# Computational notebook: an antibody Fv against RlpA

Target, the endolytic peptidoglycan transglycosylase RlpA from Bacteria: MTFPLRWLWWLPVVLLVQSCSSDPVPPVAPAAPNVTVQGMASYYGARHHGRKTASGERFNKDALTAAHRTLPFGTRVRVTNLNNRKSVIVRINDRGPYARGRIIDLSEQAARELNMIRQGVARVELERLE

Starting design, an antibody Fv with heavy chain (H:) and light chain (L:), each numbered sequentially: VH: EVQLQESGPSLVKPSQTLSLTCSVTGDSVTSRLWSWIRKFPGNKLEYMGYINRHGDTYYHPSLKSRISITRDTSKNQYYLQLNSVTTEDTATYYCASNLPDVWGAGTTVTVSS VL: DIVLTQSPATLSVTPGDSVSLSCRASQSVGNNLHWYQQKSHESPRLLIKYASTLESGIPSRFSGSGSGTDFTLSINSVETEDFGMYFCQQDNNDSVTFGGGTKLEIK

Predicted complex (target, then binder):
């Protein structure tokens, strides 16, 4: 009789549900030894004060912050002005710059600590701290 | 290569407004900090002020009541306006970029009746 | 304002002499001090930036030293093309001032 064949139809397909990995979040790797990037820095104009940044934080021209294309928000970066060897530590809270050759836009206060206000731009070295 | 050329009157009467133009070639007027600097008879230099790449200005405190620095991006020029001049404003006026690292040729302005 | 005092006001020398020009600031400017040369009928030319960094294209007989309040421009073996005015300039923050100048002249 024909019913046994319909019954074989119901063999469960084992769903290999590849769940999203439950792997533990990798521990933060130890800081890579002294990876640095060189390029041009500029700084924000004073009229940007109080405008929303890409992180949602409002830009404060007096805080030690910066814009970077790709570094995670909250990343701390040492910026060294290669003309005068001054340095400052900034926190990334914004995106950009997108002009060719520019790798960071600094707050006004960070640019003052680097003494680059009058130059307008400076060749800098970036060292990611964390 | 950046080049700067001052232009304007060589003679201005007291109480009038001195207006000078700096023509910029080799770079955009929005890509640097641009200054006005003057040299008095007797070789004394005075930094008058700047306009930066964002359009923010700074003026020497002794001049701030009568000085204005502006720019025109379509002409690639920036300007000095100095109101209420006296004979003590007689000087050679320079436009300059950044530090300064580049100076214009200078233009001599005499304030005299 | 930060006052820059240059000395001597005039320095008369023979080509081949080595000389030092002084610039003193009324308060510390760190290394934010720059040196300019101005020859007769020319615009100023940047020689030294940030107290001691030689500008590109400037002869190596020029050197700068100092920090804070006391700065020196040195010319090792003066050449005939070096005669003219020398100015120091500070740009600590927005305050920009020039020294009174030193005239370097042939003896």
């Amino acid at each position: 009789m024909t019913f046994p064949l319909r019954w074989l139809w119901w063999l469960p397909v084992v769903l290999l549900v590849q769940s999203c990995s439950s792997d533990p979040v990798p521990p933060v790797a130890p800081a890579a030894p002294n990876v640095t990037v060189q390029g041009m820095a500029s700084y924000y104009g004073a009229r940007h004060h109080g405008r929303k940044t890409a992180s949602g934080e409002r830009f404060n021209k007096d805080a030690l912050t910066a814009a970077h294309r790709t570094l995670p928000f909250g990343t701390r970066v040492r910026v060294t002005n290669l003309n005068n060897r001054k340095s400052v530590i900034v926190r990334i809270n914004d995106r950009g710059p997108y002009a060719r050759g520019r790798i960071i836009d600094l707050s006004e206060q960070a640019a003052r600590e680097l003494n680059m206000i009058r130059q307008g731009v400076a060749r800098v070295e970036l060292e990611r701290l964390e | 290569e950046v080049q700067l050329q001052e232009s304007g009157p060589s003679l201005v009467k007291p109480s009038q407004t001195l207006s000078l133009t700096c023509s910029v070639t080799g770079d955009s007027v929005t890509s640097r900090l641009w200054s006005w600097i003057r040299k008095f008879p007797g070789n004394k230099l005075e930094y008058m002020g700047y306009i930066n790449r964002h359009g923010d200005t700074y003026y020497h405190p002794s001049l701030k009541s009568r000085i204005s620095i502006t720019r025109d991006t379509s002409k690639n020029q920036y300007y000095l306006q100095l109101n209420s001049v006296t004979t003590e404003d007689t000087a050679t006026y320079y436009c300059a970029s950044n530090l300064p690292d580049v100076w214009g040729a200078g233009t001599t302005v005499t304030v005299s009746s | 304002d930060i006052v820059l005092t240059q000395s001597p006001a005039t320095l008369s020398v023979t080509p081949g002499d080595s000389v030092s020009l002084s610039c003193r600031a009324s308060q510390s400017v760190g290394n934010n001090l720059h040196w300019y040369q101005q020859k007769s009928h020319e615009s100023p030319r940047l020689l030294i930036k940030y107290a001691s960094t030689l500008e590109s294209g400037i002869p190596s007989r020029f050197s700068g030293s100092g920090s804070g309040t006391d700065f020196t421009l040195s010319i090792n073996s003066v050449e005939t093309e070096d005669f003219g005015m020398y100015f120091c300039q500070q740009d600590n923050n927005d305050s920009v001032t020039f020294g009174g100048g030193t005239k370097l002249e042939i003896k």

Every structure and every binding result in these notes is computed; none is measured.

## H to Y at position H:54, D to M at position L:94

The starting design is the first incumbent. This design carries H to Y at position H:54, in CDR-H2, and D to M at position L:94, in CDR-L3. H:H54 lies against target Y43, Y44 and G45, and its side chain hydrogen-bonds to the backbone of Y43. L:D94 forms a salt bridge with target R112.

Owing to these two mutations, the complex is predicted to weaken, and the incumbent stays. The model places neither new side chain reliably, so no replacement contacts can be read. A likely reason is charge: methionine is neutral and cannot pair with R112. How much Y at H:54 contributes is unknown.

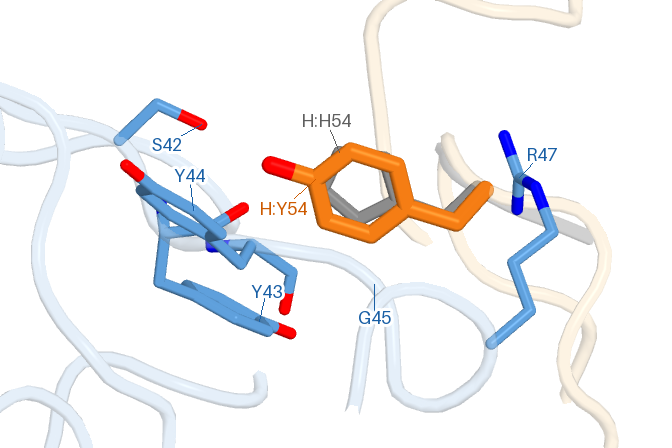
H to Y at position H:54, laid onto the earlier design's pose, with target S42, Y43, Y44, G45 and R47; the old side chain is gray, the new one orange and the target blue. Only one of the repeated predictions is pictured each time, with dashes for its possible hydrogen bonds; the description keeps to bonds found in a majority of the models.

## N to D at position H:52, N to S at position L:31

This design carries N to D at position H:52, in CDR-H2, and N to S at position L:31, in CDR-L1. H:N52 makes only slight contact with target Y43, and L:N31 only slight contact with target N84.

With both mutations in place, the target is predicted to be engaged better than by the incumbent. The design becomes the new incumbent, and both mutations carry forward. H:D52 now hydrogen-bonds to Y43, and the side chain of L:S31 hydrogen-bonds to the backbone of N84. H:L33 and H:Y50 also gain packing on target I117. The gain probably comes from short polar side chains finding polar partners, though the pair is not separated.

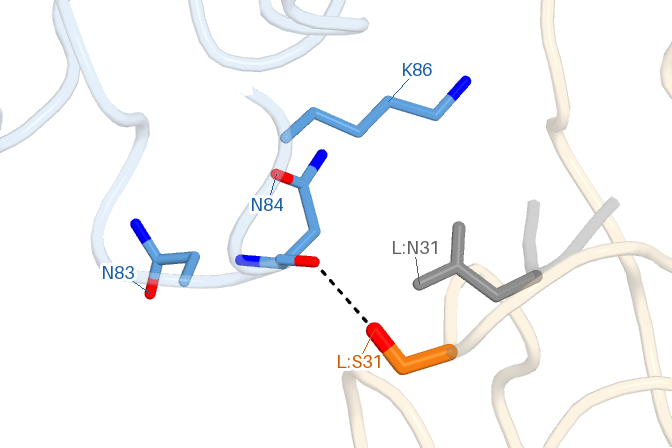
N to S at position L:31, with target N83, N84 and K86.

## Y to N at position L:50, N to T at position L:93

This design carries Y to N at position L:50, in CDR-L2, and N to T at position L:93, in CDR-L3. L:Y50 packs against target N83 and N84 and hydrogen-bonds to Q119. L:N93 hydrogen-bonds to target N115 through its own backbone.

Bottom line on N at L:50 with T at L:93: much poorer predicted binding. The incumbent stays. Neither new residue gets a dependable position in the model. The loss may reflect size, since asparagine has no aromatic ring to cover N83 and N84.

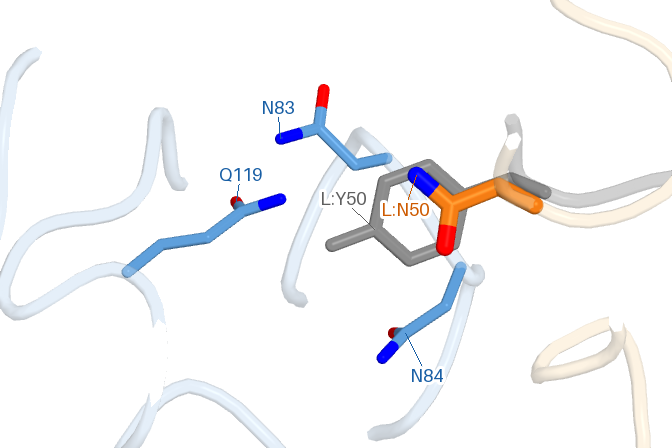
Y to N at position L:50, with target N83, N84 and Q119.

## Y to E at position H:50, D to Q at position L:91

This design carries Y to E at position H:50, in CDR-H2, and D to Q at position L:91, in CDR-L3. H:Y50 packs on target I117. L:D91 packs on target R118 and forms a salt bridge with it, while its backbone hydrogen-bonds to N115 and R118.

Next to the incumbent, the variant with E at H:50 and Q at L:91 is predicted to bind the target far worse, and it is dropped. The new side chains have no trustworthy placement. Charge is the likely theme: glutamate is a poor match for greasy I117, and glutamine cannot form a salt bridge with R118.

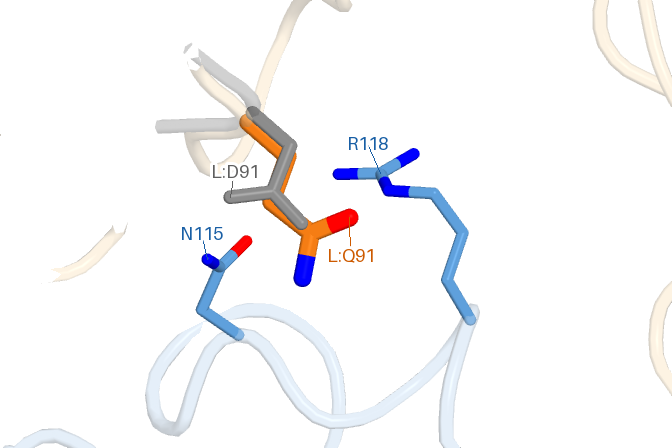
D to Q at position L:91, laid onto the earlier design's pose, with target N115 and R118.

## G to H at position H:55, V to I at position L:96

This design carries G to H at position H:55, in CDR-H2, and V to I at position L:96, in CDR-L3. H:G55 has no steady contact with the target. L:V96 packs on target R118.

Owing to H at H:55 and I at L:96, the complex is predicted to weaken greatly, so the incumbent stays. The model is unsure where either new side chain goes. The contacts do not explain the size of the loss: one position touches nothing beforehand, and the other changes only from one greasy side chain to a slightly larger one.

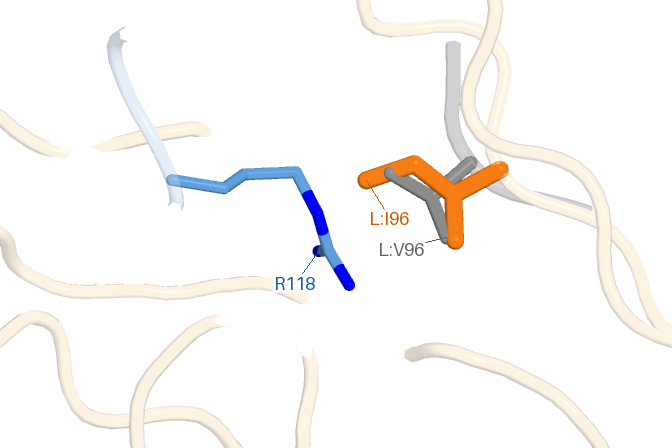
V to I at position L:96, with target R118.

## N to F at position L:93, D to S at position L:94

This design carries two neighboring CDR-L3 mutations, N to F at position L:93 and D to S at position L:94. The backbone of L:N93 hydrogen-bonds to target N115. L:D94 packs on target R112 and forms a salt bridge with it.

With F at L:93 and S at L:94, the target is predicted to be engaged far worse than by the incumbent, which is kept. No firm position emerges for either residue. The likely cost is again electrostatic, because serine carries no charge to offer R112. Phenylalanine's part cannot be separated.

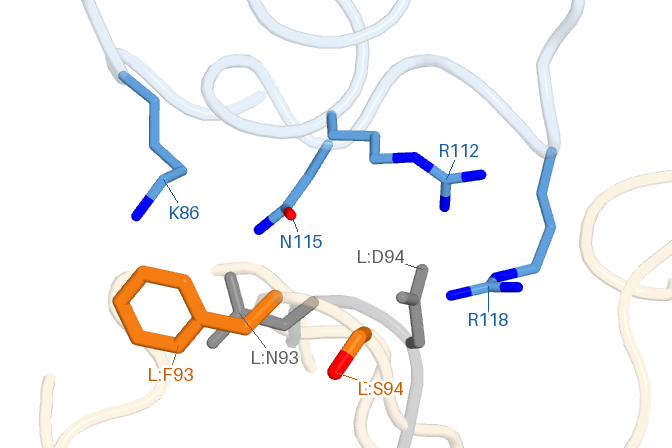
N to F at position L:93 and D to S at position L:94, with target K86, R112, N115 and R118.

## N to L at position L:93, D to Q at position L:94

The same two CDR-L3 positions change here, with N to L at position L:93 and D to Q at position L:94. The incumbent is unchanged, so L:N93 still offers its backbone hydrogen bond to target N115, and L:D94 its packing and salt bridge with R112.

Bottom line on L at L:93 with Q at L:94: predicted binding is much poorer, and the incumbent stays. The new contacts cannot be read with confidence. Glutamine is polar and longer than aspartate but neutral, which suggests that R112 calls for negative charge and not merely polarity.

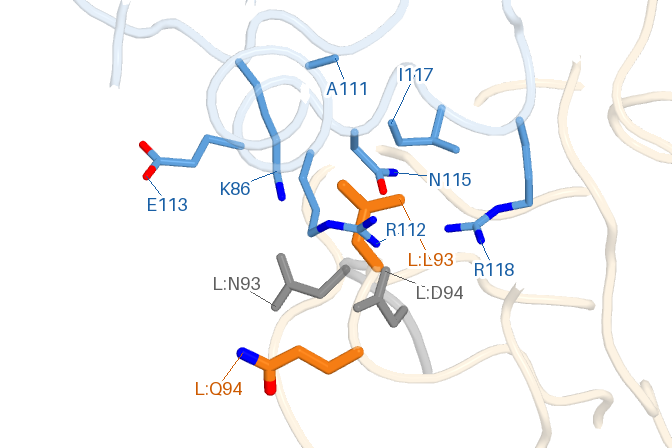
N to L at position L:93 and D to Q at position L:94, laid onto the earlier design's pose, with target K86, A111, R112, E113, N115, I117 and R118.

## H to S at position H:54, D to Y at position L:91

This design carries H to S at position H:54, in CDR-H2, and D to Y at position L:91, in CDR-L3. H:H54 packs on target Y43, Y44 and G45, and its side chain hydrogen-bonds to the backbone of Y43. L:D91 packs on R118, pairs with its charge, and makes backbone hydrogen bonds to N115 and R118.

Next to the incumbent, the variant with S at H:54 and Y at L:91 is predicted to bind far worse. It is not carried forward. Both new side chains are poorly placed in the model. Serine probably offers too little surface to cover Y43 and Y44, while tyrosine brings no negative charge to R118.

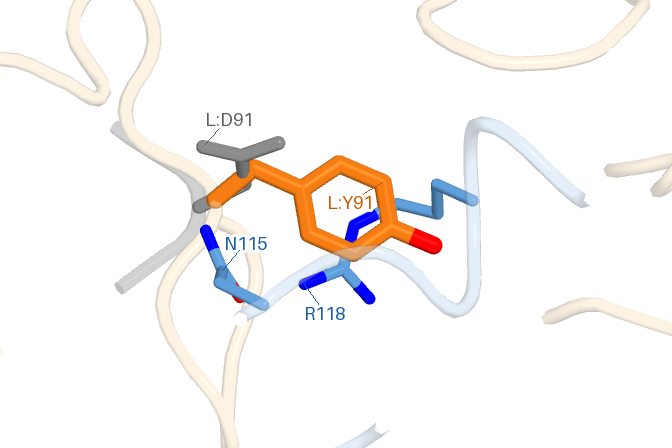
D to Y at position L:91, laid onto the earlier design's pose, with target N115 and R118.

## D to W at position H:56, Y to L at position L:50

This design carries D to W at position H:56, in CDR-H2, and Y to L at position L:50, in CDR-L2. The side chain of H:D56 hydrogen-bonds to the backbone of target A46 and packs on that residue, although it also lies near the like charge of E108. L:Y50 packs on target N83 and N84 and hydrogen-bonds to Q119.

Owing to W at H:56 and L at L:50, the complex is predicted to weaken greatly, and the incumbent stays. Neither replacement is placed with confidence. Leucine has neither a ring nor a polar group, so it probably cannot stand in for tyrosine among N83, N84 and Q119. Tryptophan's share is unresolved.

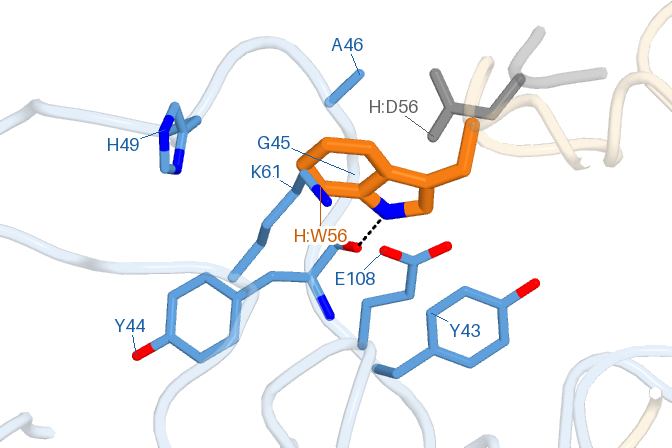
D to W at position H:56, with target Y43, Y44, G45, A46, H49, K61 and E108.

## L to A at position H:33, E to Q at position L:55

This design carries L to A at position H:33, in CDR-H1, and E to Q at position L:55, in CDR-L2. H:L33 packs on target I117 and R118. L:E55 has no steady contact with the target.

With A at H:33 and Q at L:55, the target is predicted to be engaged better than by the incumbent. This design takes over, and both mutations carry forward. H:A33 still packs on R118 and gains a backbone-to-backbone hydrogen bond with it. H:R53 gains a hydrogen bond to S42 and packing on Y43, and H:Y50 now packs on R118. In exchange, L:S31, L:N32 and L:Y50 each lose a hydrogen bond. The smaller alanine may let the heavy chain settle closer to R118. L:Q55 still touches nothing, so its role is unexplained.

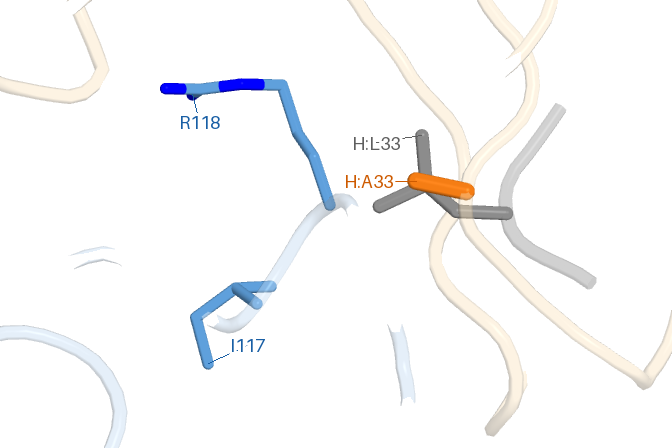
L to A at position H:33, with target I117 and R118.

## A to L at position H:33, D to N at position H:52

This design carries A to L at position H:33, in CDR-H1, and D to N at position H:52, in CDR-H2. H:A33 packs on target R118 and shares a backbone-to-backbone hydrogen bond with it. H:D52 hydrogen-bonds to target Y43.

Bottom line on L at H:33 with N at H:52: poorer predicted binding, so the incumbent stays. H:L33 packs on R118 without the backbone bond, and H:N52 makes only marginal contact with Y43. H:R53 loses its contacts with S42 and Y43. L:N32, L:Y50 and L:V96 gain contacts, but these evidently do not compensate. Lost polar contacts on the heavy-chain side are the likely reason.

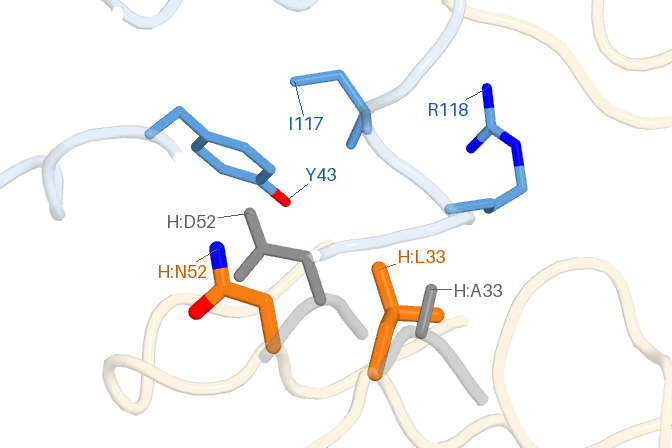
A to L at position H:33 and D to N at position H:52, with target Y43, I117 and R118.

## A to L at position H:33, H to F at position H:54

This design carries A to L at position H:33, in CDR-H1, and H to F at position H:54, in CDR-H2. H:A33 has the same packing and backbone bond with target R118. H:H54 packs on target Y43, Y44 and G45 and hydrogen-bonds to the backbone of Y43.

Next to the incumbent, the variant with L at H:33 and F at H:54 is predicted to bind the target better. It becomes the new incumbent, with both mutations carried forward. H:L33 packs on I117 and R118. H:F54 keeps the packing on Y43, Y44 and G45 but gives up the hydrogen bond. H:Y47, a framework residue, now packs on and hydrogen-bonds to R118, and H:R53 reaches the backbone of G120. H:Y50 and H:D52 lose contacts. A greasy aromatic ring probably suits the two tyrosines.

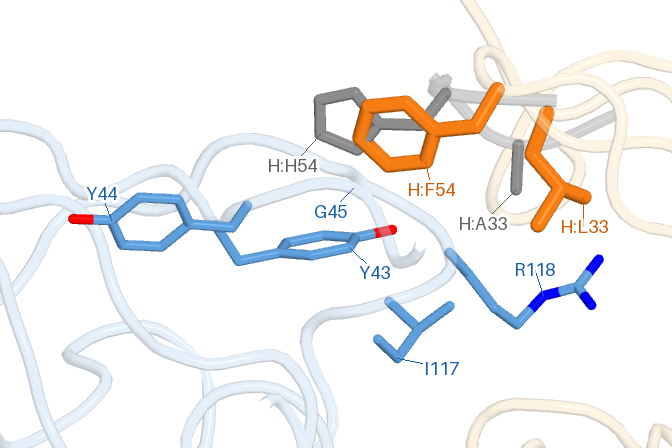
H to F at position H:54 and A to L at position H:33, with target Y43, Y44, G45, I117 and R118.

## L to W at position H:33, Y to F at position L:50

This design carries L to W at position H:33, in CDR-H1, and Y to F at position L:50, in CDR-L2. H:L33 packs on target I117 and R118. L:Y50 packs on target N83, N84 and Q119 and hydrogen-bonds to Q119.

Owing to W at H:33 and F at L:50, the complex is predicted to weaken greatly, and the incumbent stays. The model commits to no position for either ring. Phenylalanine keeps the aromatic surface but lacks the hydroxyl, so the bond to Q119 is probably lost. Tryptophan's bulk may also count against it.

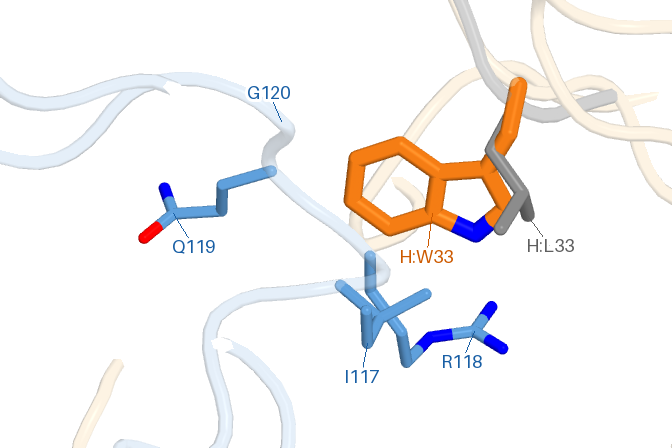
L to W at position H:33, laid onto the earlier design's pose, with target I117, R118, Q119 and G120.

## S to F at position L:31, N to H at position L:93

This design carries S to F at position L:31, in CDR-L1, and N to H at position L:93, in CDR-L3. The side chain of L:S31 hydrogen-bonds to the backbone of target N84. L:N93 packs on target R112, N115 and I117; its side chain hydrogen-bonds to the backbone of R112, and its own backbone to N115.

With F at L:31 and H at L:93, the target is predicted to be engaged far worse than by the incumbent, which is kept. L:F31 packs on N84 and R85, and L:H93 keeps only backbone hydrogen bonds, to N115 and R118. L:D91 regains its salt bridge with R118, but H:Y47 loses that residue altogether. The bulkier side chains probably cost more polar contact than they return.

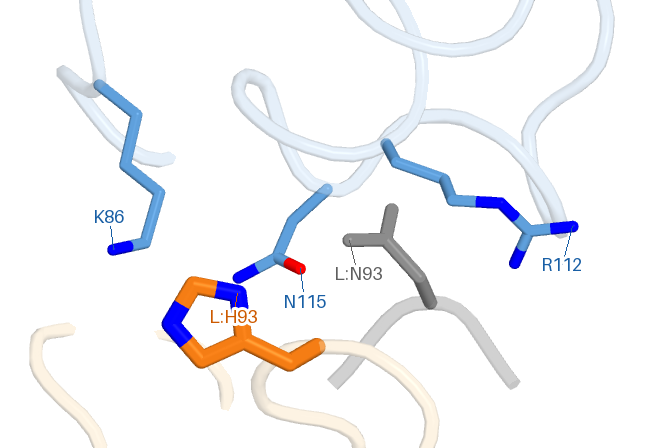
N to H at position L:93, with the old binder laid onto the new pose and target K86, R112 and N115 shown.

## S to R at position H:35, R to Q at position H:53

This design carries S to R at position H:35, in CDR-H1, and R to Q at position H:53, in CDR-H2. H:S35 just grazes target R118. H:R53 hydrogen-bonds to target S42 and to the backbone of G120, and packs on G120.

Bottom line on R at H:35 with Q at H:53: much poorer predicted binding, and the incumbent stays. Neither new side chain has a credible position. Arginine at H:35 probably sets positive charge against positive R118. The effect of Q at H:53 cannot be separated.

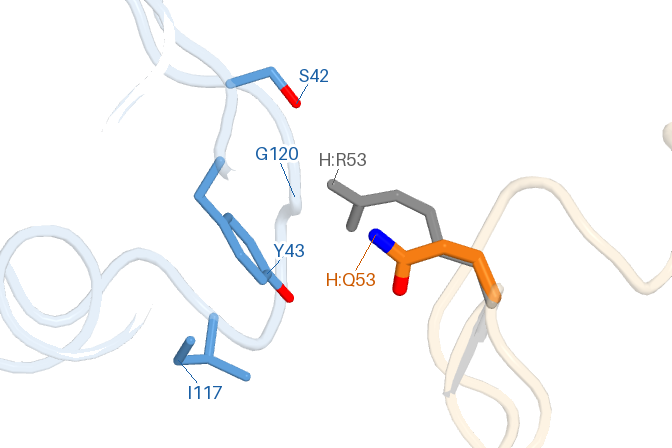
R to Q at position H:53, laid onto the earlier design's pose, with target S42, Y43, I117 and G120.

## The final design

The best design overall is the one that brings L to position H:33 and F to position H:54. Against the start it keeps four mutations: N to D at position H:52, H to F at position H:54, N to S at position L:31 and E to Q at position L:55. Position H:33 is back to its original leucine. The design is predicted to bind far better than the start, with moderate confidence in the modelled interface.

Final design: VH: EVQLQESGPSLVKPSQTLSLTCSVTGDSVTSRLWSWIRKFPGNKLEYMGYIDRFGDTYYHPSLKSRISITRDTSKNQYYLQLNSVTTEDTATYYCASNLPDVWGAGTTVTVSS VL: DIVLTQSPATLSVTPGDSVSLSCRASQSVGSNLHWYQQKSHESPRLLIKYASTLQSGIPSRFSGSGSGTDFTLSINSVETEDFGMYFCQQDNNDSVTFGGGTKLEIK

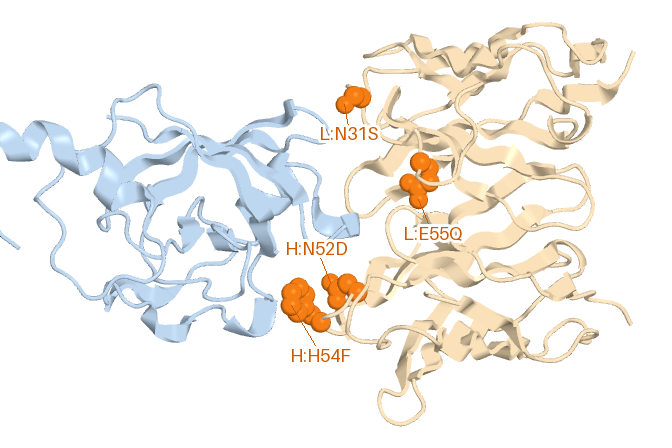
The whole final complex, with the target in pale blue, the binder in pale orange and the side chains that differ from the start as orange spheres.

## What this target wants from a binder

The predictions favor negative charge facing the target's arginines. At L:94, aspartate pairs with R112, and all three neutral replacements lose. At L:91, aspartate beats glutamine and tyrosine, although its salt bridge with R118 is absent from the final model, so charge may not be its whole value.

L:50 favors tyrosine, whose ring covers N83 and N84 and whose hydroxyl can reach Q119; asparagine, leucine and phenylalanine all lose. L:93 favors asparagine over threonine, phenylalanine, leucine and histidine. At L:31, a small polar serine fits near N84.

On the heavy chain, H:54 favors a flat, greasy ring against Y43, Y44 and G45. Phenylalanine appears in a winning pair, while tyrosine and serine appear in losing ones. H:33 accepts leucine or alanine beside R118, but tryptophan does poorly. Aspartate at H:52 is favored over asparagine, though its bond to Y43 is missing from the final model. H:R53, reaching S42 and G120, looks worth keeping.

The predictions advise against neutralizing the CDR-L3 acids, adding positive charge near R118, or trimming the ring at L:50. Every design changes two positions at once, so these lessons are firmest where several different partners give the same answer, as at L:50, L:93 and L:94, and weakest where a residue is tried only once.